# Mutating an antibody Fv against a Planococcaceae group-specific protein

The surface covered by this antibody Fv spanned helices, loops and neighbouring strands of its target, a group-specific protein from Planococcaceae. It mixed acidic and basic side chains with aromatic and aliphatic ones. Every structure and binding outcome here was computed, and nothing was measured.

Target sequence: MGQLLQLNEAQLEGMIREELRQRLNHLEHRHTFWDLPELERQTCMSRSFILDQFFYDDRFKKIRFKIGAKWYMPAKETEEFLLTWLRERQER

Starting design: VH: EVQLQQSGPELVQPGASVKISCKTSGYTFTSRFMHWVKQSHGKSLEWIGGIDPQSGKASYKQSFKDKATLTVDKSSSTAYMELNSLTSEDSAVYYCATSPTLYWGQGTLVTVSA VL: DILLTQSPAILSVSPGERVSFSCRASQSVDSLLHWFQQRINGSPRLLIEYADDLESGIPSRFSGSGSGTDFTLTINSVESEDIADYYCQQYYDEVKTFGSGTKLEIK

This is the structural model for those sequences.
């Protein structure tokens, strides 16, 4: 009877730590690196526009990388590149 | 209605140059990337390169970098491809097409006579 | 360049049959593969973009599937107007290579 009411402090702490770990992993997973579908979502640009316009710009080639066959890019450097690239495109 | 109207057939001598035009209508010319594709008789399609009409920046398949030059004229909504130093291997139908290769021109036959 | 191998070179079928076209890439192209139809004396026509996205205005008897290296175009019930050459194209690399094509014939 009493043991059903007795979560020890270590068990409760473990449950809290696991919940925090899962929430932190969820937050961290969203935005450090983008894949191509995430680049589409973040920019509101179509896949074809991305692949035709800036994806093979020499500067962007140095930012993006492959893991296996899939393309990834760091979110921050990609945003900085795109602001520059868009400004240049407007000036032309 | 989106249209890509290419210039007519060309019969040229080896060593000459030809400039193919691709006049567009029915969409904002600068909103879509322009591709150029070669099709030799009885053979598959071969991508030559493409150009961003807004910036004029072109990219090329390596084998065409010294063969083809892509340009645009925004004021006439027209893309151009110039082929230089023609040989019999350049005899083909050449297409322009929009990104993502959705609309195609009717093709331009280039014949390089011996 | 990424090599696309299409097989068979010729498909000969009766009207109403289901037919499948194969395209195999020399390396993974993710899902960045297109299918085109070219009728005799015509320009290429986009059917499927990005492996399985049916282009607007294309009959629903056409469908695409696959990812990585193996891709399939399917016509559920072939009609006489489907007599054409069919090409795949990869959009993964900067150089947009095409397959060698498969000719569809109707008996």

Residues were numbered sequentially along each chain, without an antibody numbering scheme. Each round applied script-chosen mutations to the best design so far, and only predicted improvements were carried forward.

## Round 1: heavy-chain Q54W

Q54W replaced heavy-chain Gln54 in CDR-H2, which lay against target Arg89 and hydrogen-bonded to the backbone of target Arg92. With Q54W in place, the binder was predicted to match the starting design.

The tryptophan rested on target Glu88 and Arg89, but the hydrogen bond disappeared, as did the packing of heavy-chain Asp52 against target Gln53. The added surface may have just offset those losses. Gln54 stayed.

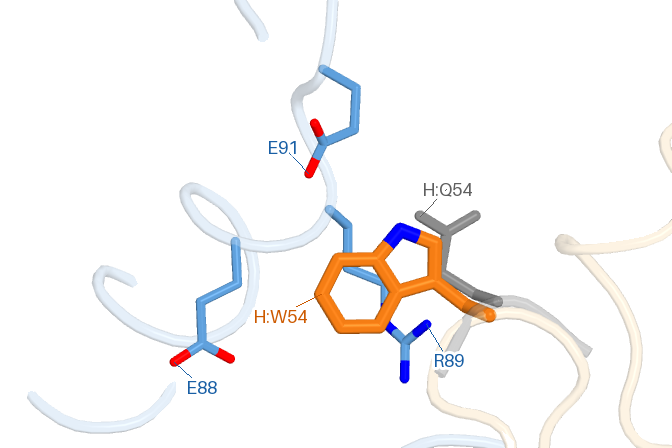
Heavy-chain Q54W near target Glu88, Arg89 and Glu91, with the old side chain overlaid in gray, the new one in orange and target residues in blue. These views use one predicted model apiece and draw its polar contacts as dashes; some don't hold up in repeat predictions, and the text doesn't count them.

## Round 2: heavy-chain R32G and D52S

Heavy-chain Arg32 in CDR-H1 had no persistent target contact, while heavy-chain Asp52 in CDR-H2 touched target Gln53 and formed a salt bridge with target Arg89. The R32G and D52S variant's predicted binding outperformed that of the best design so far, and both mutations were kept.

Ser52 gave up the salt bridge and only grazed target Gln53. However, the backbones of heavy-chain Gly32 and Ser31 now hydrogen-bonded to that glutamine, and light-chain Tyr50 gained contact with target Leu51. Glycine's flexibility may have let CDR-H1 settle closer, although neither mutation was tested alone.

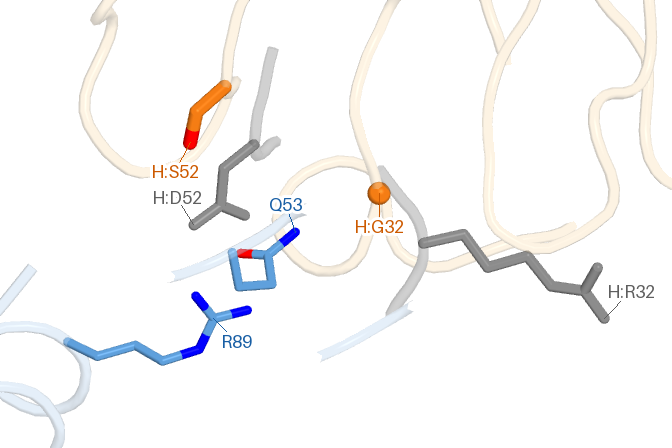
Heavy-chain R32G and D52S with target Gln53 and Arg89.

## Round 3: heavy-chain P100A and light-chain D93I

Heavy-chain Pro100 in CDR-H3 lightly touched target Ser48 and Asp52, and light-chain Asp93 in CDR-L3 brushed target Tyr56. Judged against the best design so far, P100A with D93I conferred greatly diminished predicted binding, and the pair was dropped.

The variant could not be placed reliably on the target. Such faint original contacts did not explain the loss, though either mutation could have altered a loop's shape.

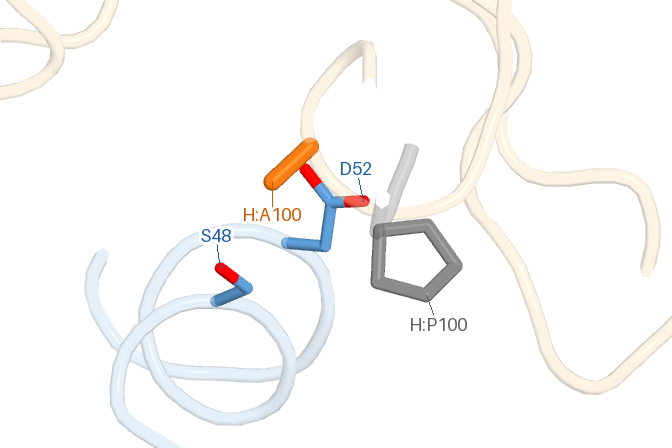
Heavy-chain P100A with target Ser48 and Asp52.

## Round 4: heavy-chain S31A and S55R

Heavy-chain Ser31 in CDR-H1 made a backbone hydrogen bond to target Gln53, and heavy-chain Ser55 in CDR-H2 just reached target Arg92. As for S31A with S55R, the modelled binder ended up binding about as well as before.

Ala31 had only glancing contacts with target Phe49, Gln53 and Arg89. Arg55 formed a salt bridge with target Glu88 and lay along target Arg92, but brought its positive charge close to that arginine and target Arg59. Gains and penalties plausibly cancelled, and neither mutation was kept.

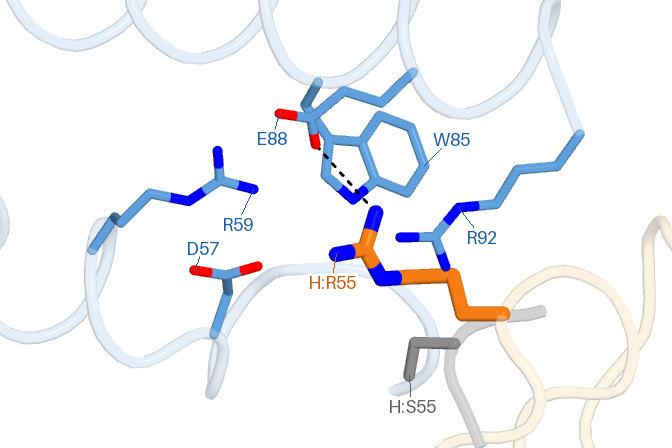
Heavy-chain S55R among target Asp57, Arg59, Trp85, Glu88 and Arg92.

## Round 5: light-chain K96Y

Light-chain Lys96 in CDR-L3 made only marginal contact with target Tyr56. Relative to the best design so far, K96Y made the Fv a far poorer predicted binder and was discarded.

No dependable complex emerged, and the lysine's contacts offered little explanation. A bulky ring near the base of the loop might have disturbed its neighbours.

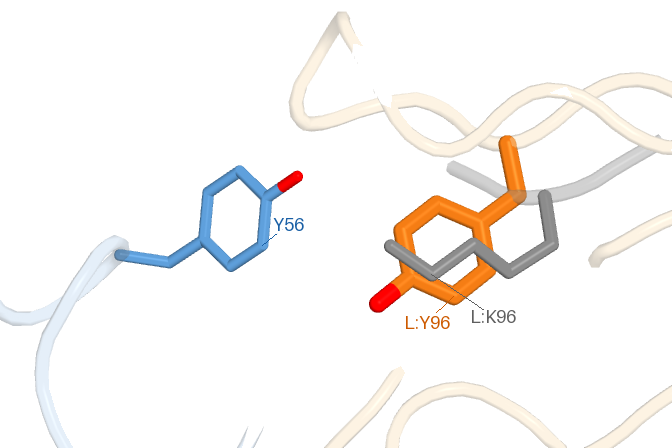
Light-chain K96Y beside target Tyr56.

## Round 6: light-chain Y50T

Light-chain Tyr50 in CDR-L2 rested against target Arg47 and Leu51 and hydrogen-bonded to target Ser48. In this binder, Y50T sharply reduced predicted binding, so the tyrosine stayed.

The bound arrangement became uncertain. Threonine retained a hydroxyl but was probably too short to reach the same partner or cover the helix as the ring had.

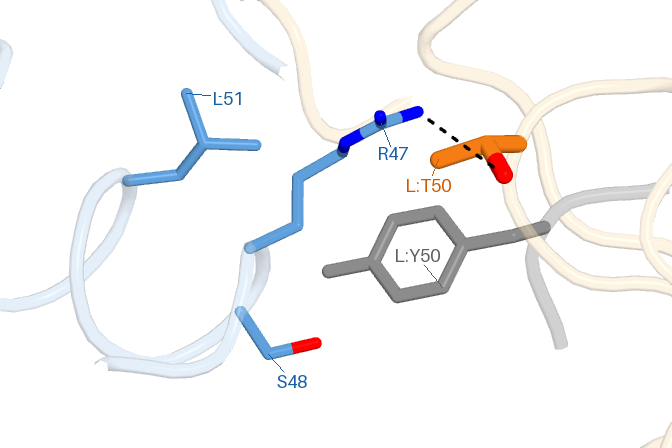
Light-chain Y50T with target Arg47, Ser48 and Leu51.

## Round 7: heavy-chain G32R and Q54Y

Heavy-chain Gly32 hydrogen-bonded through its backbone to target Gln53, and heavy-chain Gln54 leaned on target Arg89. With G32R and Q54Y in place, the binder was predicted to underperform the best design so far, and both were dropped.

Tyr54 contacted target Arg89 and Arg92 and hydrogen-bonded to the Arg89 backbone, while heavy-chain Ser99 gained packing against target Asp52. The restored Arg32 again had no lasting contact. Because an aromatic residue at position 54 had been tolerated in round 1, losing the glycine's hydrogen bond seemed the likelier cause, though it was not isolated.

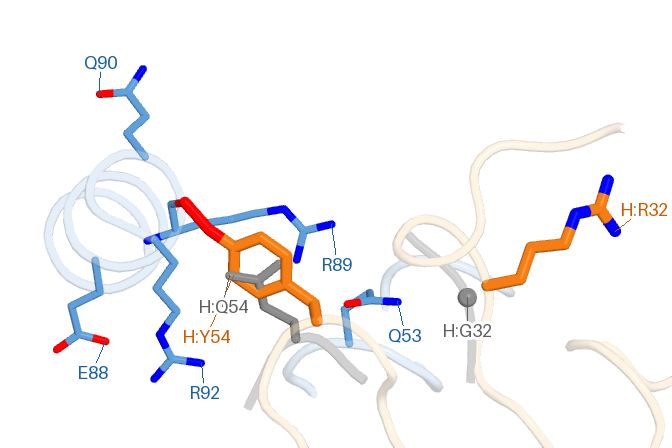
Heavy-chain G32R and Q54Y with target Gln53, Glu88, Arg89, Gln90 and Arg92.

## Round 8: heavy-chain T30D and light-chain Y91V

Heavy-chain Thr30 in CDR-H1 made a backbone hydrogen bond to target Arg89. Light-chain Tyr91 in CDR-L3 covered target Leu51 and Asp52 and hydrogen-bonded to the latter. The T30D and Y91V variant's computed binding fell far below that of the best design so far, and it was set aside.

Asp30 merely skimmed target Arg89, and Val91 scarcely reached target Leu51 and Tyr56. Heavy-chain Gly32 lost its bond to target Gln53, although heavy-chain Ser99 gained packing against target Asp52. Both mutated sites lost interactions, so either could have contributed.

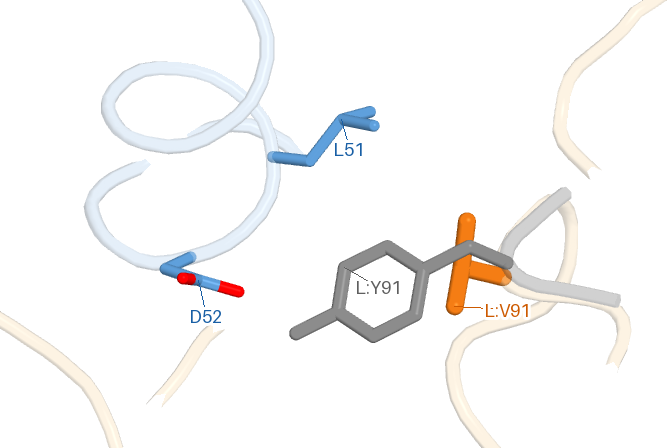
Light-chain Y91V with target Leu51 and Asp52.

## Round 9: light-chain Y91P

Y91P alone replaced light-chain Tyr91, the partner of target Leu51 and Asp52. Judged against the best design so far, it conferred much weaker predicted binding and was not kept.

No trustworthy placement was found. Proline could supply neither the aromatic surface nor the hydroxyl, a lack it shared with valine, and it may also have distorted CDR-L3.

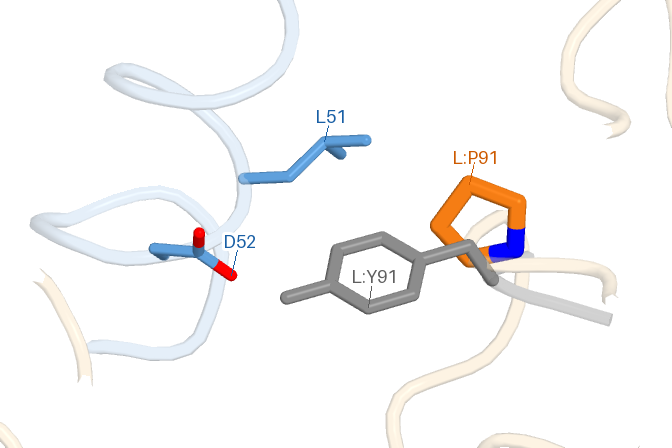
Light-chain Y91P beside target Leu51 and Asp52.

## Round 10: heavy-chain P100V

Heavy-chain Pro100 sat at the edge of contact with target Ser48 and Asp52. As for P100V, the binder ended up binding far worse in the prediction, and proline was retained.

The complex could not be modelled with confidence. This single mutation showed that the position mattered despite its slight contacts, perhaps because proline's constrained backbone held the short CDR-H3 in shape.

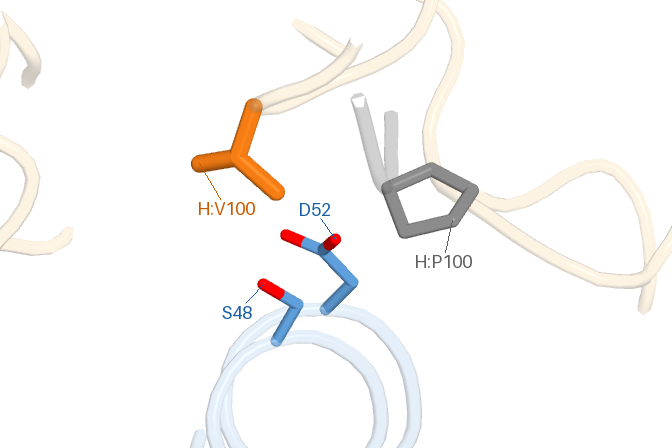
Heavy-chain P100V, overlaid on the earlier design's pose, with target Ser48 and Asp52.

## Round 11: heavy-chain S31Q and P100T

Heavy-chain Ser31 bonded through its backbone to target Gln53, while heavy-chain Pro100 grazed target Ser48 and Asp52. Relative to the best design so far, S31Q with P100T made the Fv a much poorer predicted binder. Both were discarded.

No reliable contacts could be read. The result fitted the earlier losses on replacing Pro100, although a contribution from Gln31 could not be excluded.

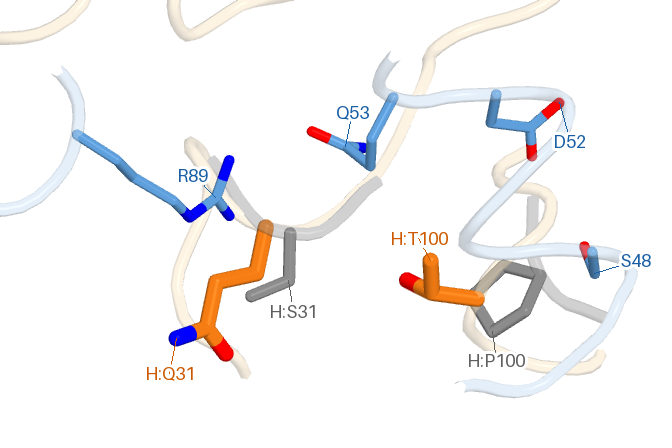
Heavy-chain S31Q and P100T with target Ser48, Asp52, Gln53 and Arg89.

## Round 12: heavy-chain S99E

Heavy-chain Ser99 in CDR-H3 hydrogen-bonded to target Asp52. In this binder, S99E greatly reduced computed binding and was dropped.

The Fv had no well-defined position on the target. Glutamate replaced a small hydrogen-bond donor with a larger, negative side chain, which probably repelled the target aspartate.

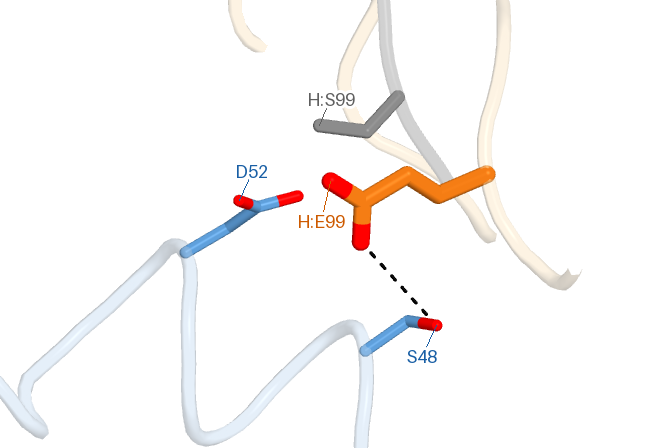
Heavy-chain S99E with target Ser48 and Asp52.

## Round 13: light-chain D30L

Light-chain Asp30 in CDR-L1 made no consistent contact with the target. With D30L in place, the binder was predicted to outbind the best design so far, and the mutation was carried forward.

Leu30 settled against target Ala69 and Trp71. Light-chain Leu32 also gained contact with target Trp71, and light-chain Tyr92 with target Lys66, while heavy-chain Ser31 lost its bond to target Gln53. Leucine probably suited this nonpolar patch because it could be buried without the cost of stripping water from a charge.

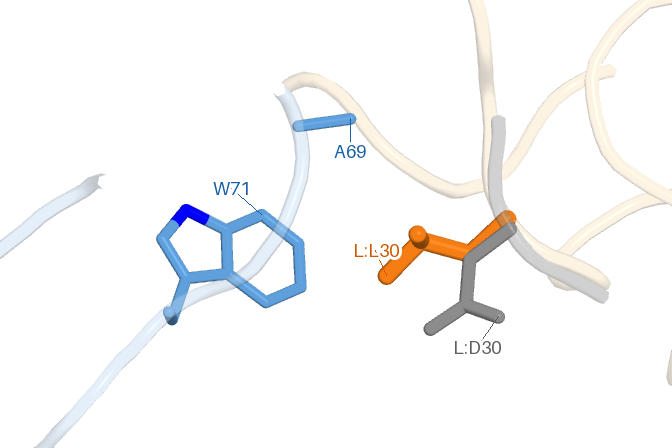
Light-chain D30L with target Ala69 and Trp71.

## Round 14: heavy-chain Q54W

In the updated design, heavy-chain Gln54 lay against target Arg89 and hydrogen-bonded to the backbones of target Arg89 and Arg92. The Q54W variant's predicted binding paralleled that of the best design so far, so glutamine remained.

Trp54 spread over target Glu88, Arg89 and Arg92 and bonded to Arg92 through its own backbone. Heavy-chain Ser31 regained its bond to target Gln53. As in round 1, broader packing seemed an even trade for glutamine's polar contacts.

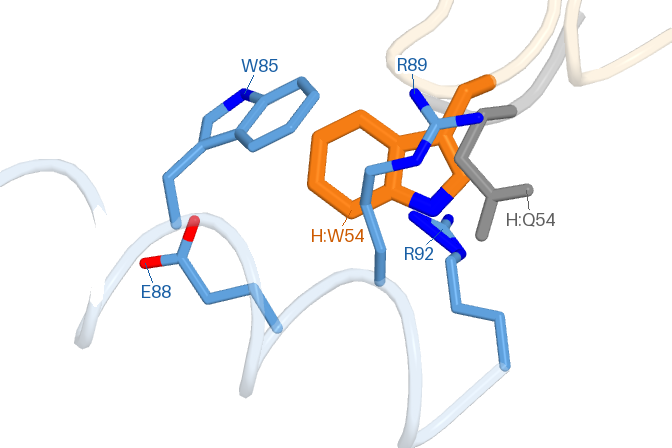
Heavy-chain Q54W with target Trp85, Glu88, Arg89 and Arg92.

## Round 15: heavy-chain S31D and F33M

In CDR-H1, heavy-chain Ser31 lightly touched target Gln53 and Arg89, and heavy-chain Phe33 pressed against target Asp52. Judged against the best design so far, S31D with F33M conferred severely diminished predicted binding, and neither was kept.

The prediction gave no credible bound arrangement. Flexible methionine may have been a poor substitute for the flat ring, or the new negative charge may have been unfavourable near target Asp52. The two effects were not separated.

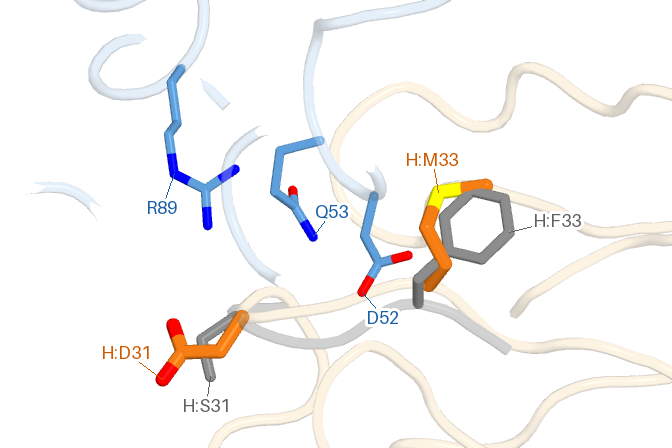
Heavy-chain S31D and F33M, overlaid on the earlier design's pose, with target Asp52, Gln53 and Arg89.

## Round 16: heavy-chain S99D

Heavy-chain Ser99 still hydrogen-bonded to target Asp52. As for S99D, the modelled binder ended up binding far worse, and serine stayed.

Its placement on the target was unresolved. Aspartate fared as poorly as the longer glutamate, which suggested that negative charge and the missing donor mattered more than length.

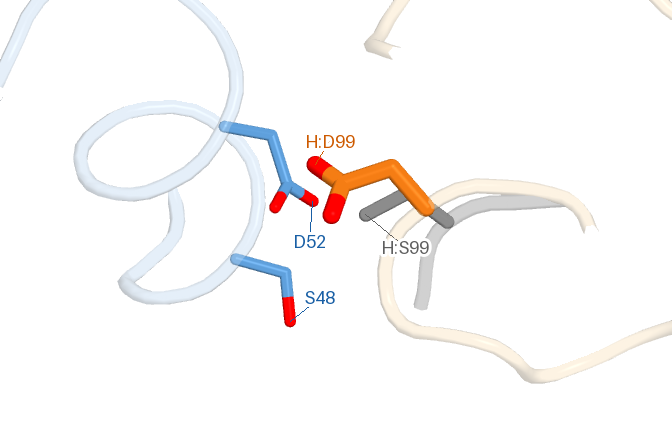
Heavy-chain S99D, overlaid on the earlier design's pose, with target Ser48 and Asp52.

## The design with heavy-chain R32G and D52S and light-chain D30L

The best design overall carried these three mutations. It was predicted to bind far better than the start, with moderate confidence in the modelled interface.

Final design: VH: EVQLQQSGPELVQPGASVKISCKTSGYTFTSGFMHWVKQSHGKSLEWIGGISPQSGKASYKQSFKDKATLTVDKSSSTAYMELNSLTSEDSAVYYCATSPTLYWGQGTLVTVSA VL: DILLTQSPAILSVSPGERVSFSCRASQSVLSLLHWFQQRINGSPRLLIEYADDLESGIPSRFSGSGSGTDFTLTINSVESEDIADYYCQQYYDEVKTFGSGTKLEIK

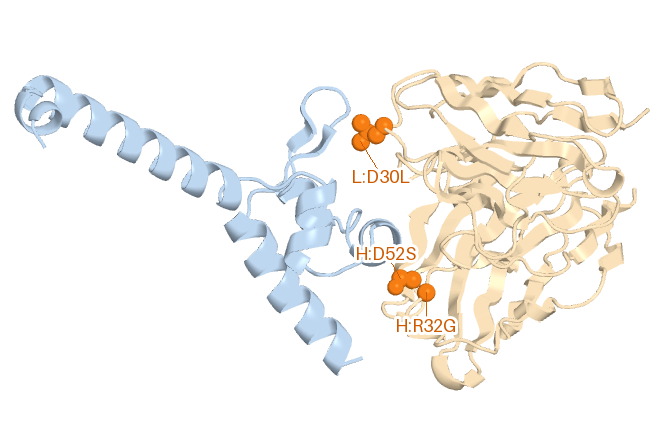
The whole final complex, with the target in pale blue, the binder in pale orange and side chains that differ from the start as orange spheres.

## What the predictions favored for this target

The interface centred on the target helix bearing Ser48, Leu51 and Asp52. Here the predictions favored tyrosines at light-chain positions 50 and 91, each supplying packing and hydrogen bonding, along with a small neutral donor at heavy-chain position 99 and proline at 100. Heavy-chain Phe33 also covered target Asp52, though it was never mutated alone.

On one flank, target Ala69 and Trp71 favored nonpolar leucine at light-chain position 30. Light-chain Leu32 and Tyr92 shared that patch, and light-chain Glu94 paired with target Lys61, but these went untested. On the other flank, the small heavy-chain pair Gly32 and Ser52 was favored, with backbone bonding to target Gln53. Heavy-chain position 54 accepted glutamine or tryptophan about equally.

The predictions argued against putting an acid at heavy-chain position 99, removing either central tyrosine ring, replacing heavy-chain Pro100 or exchanging light-chain Lys96 for tyrosine. Those last two residues hardly met the target, so sparse contact alone did not make a position safe to mutate.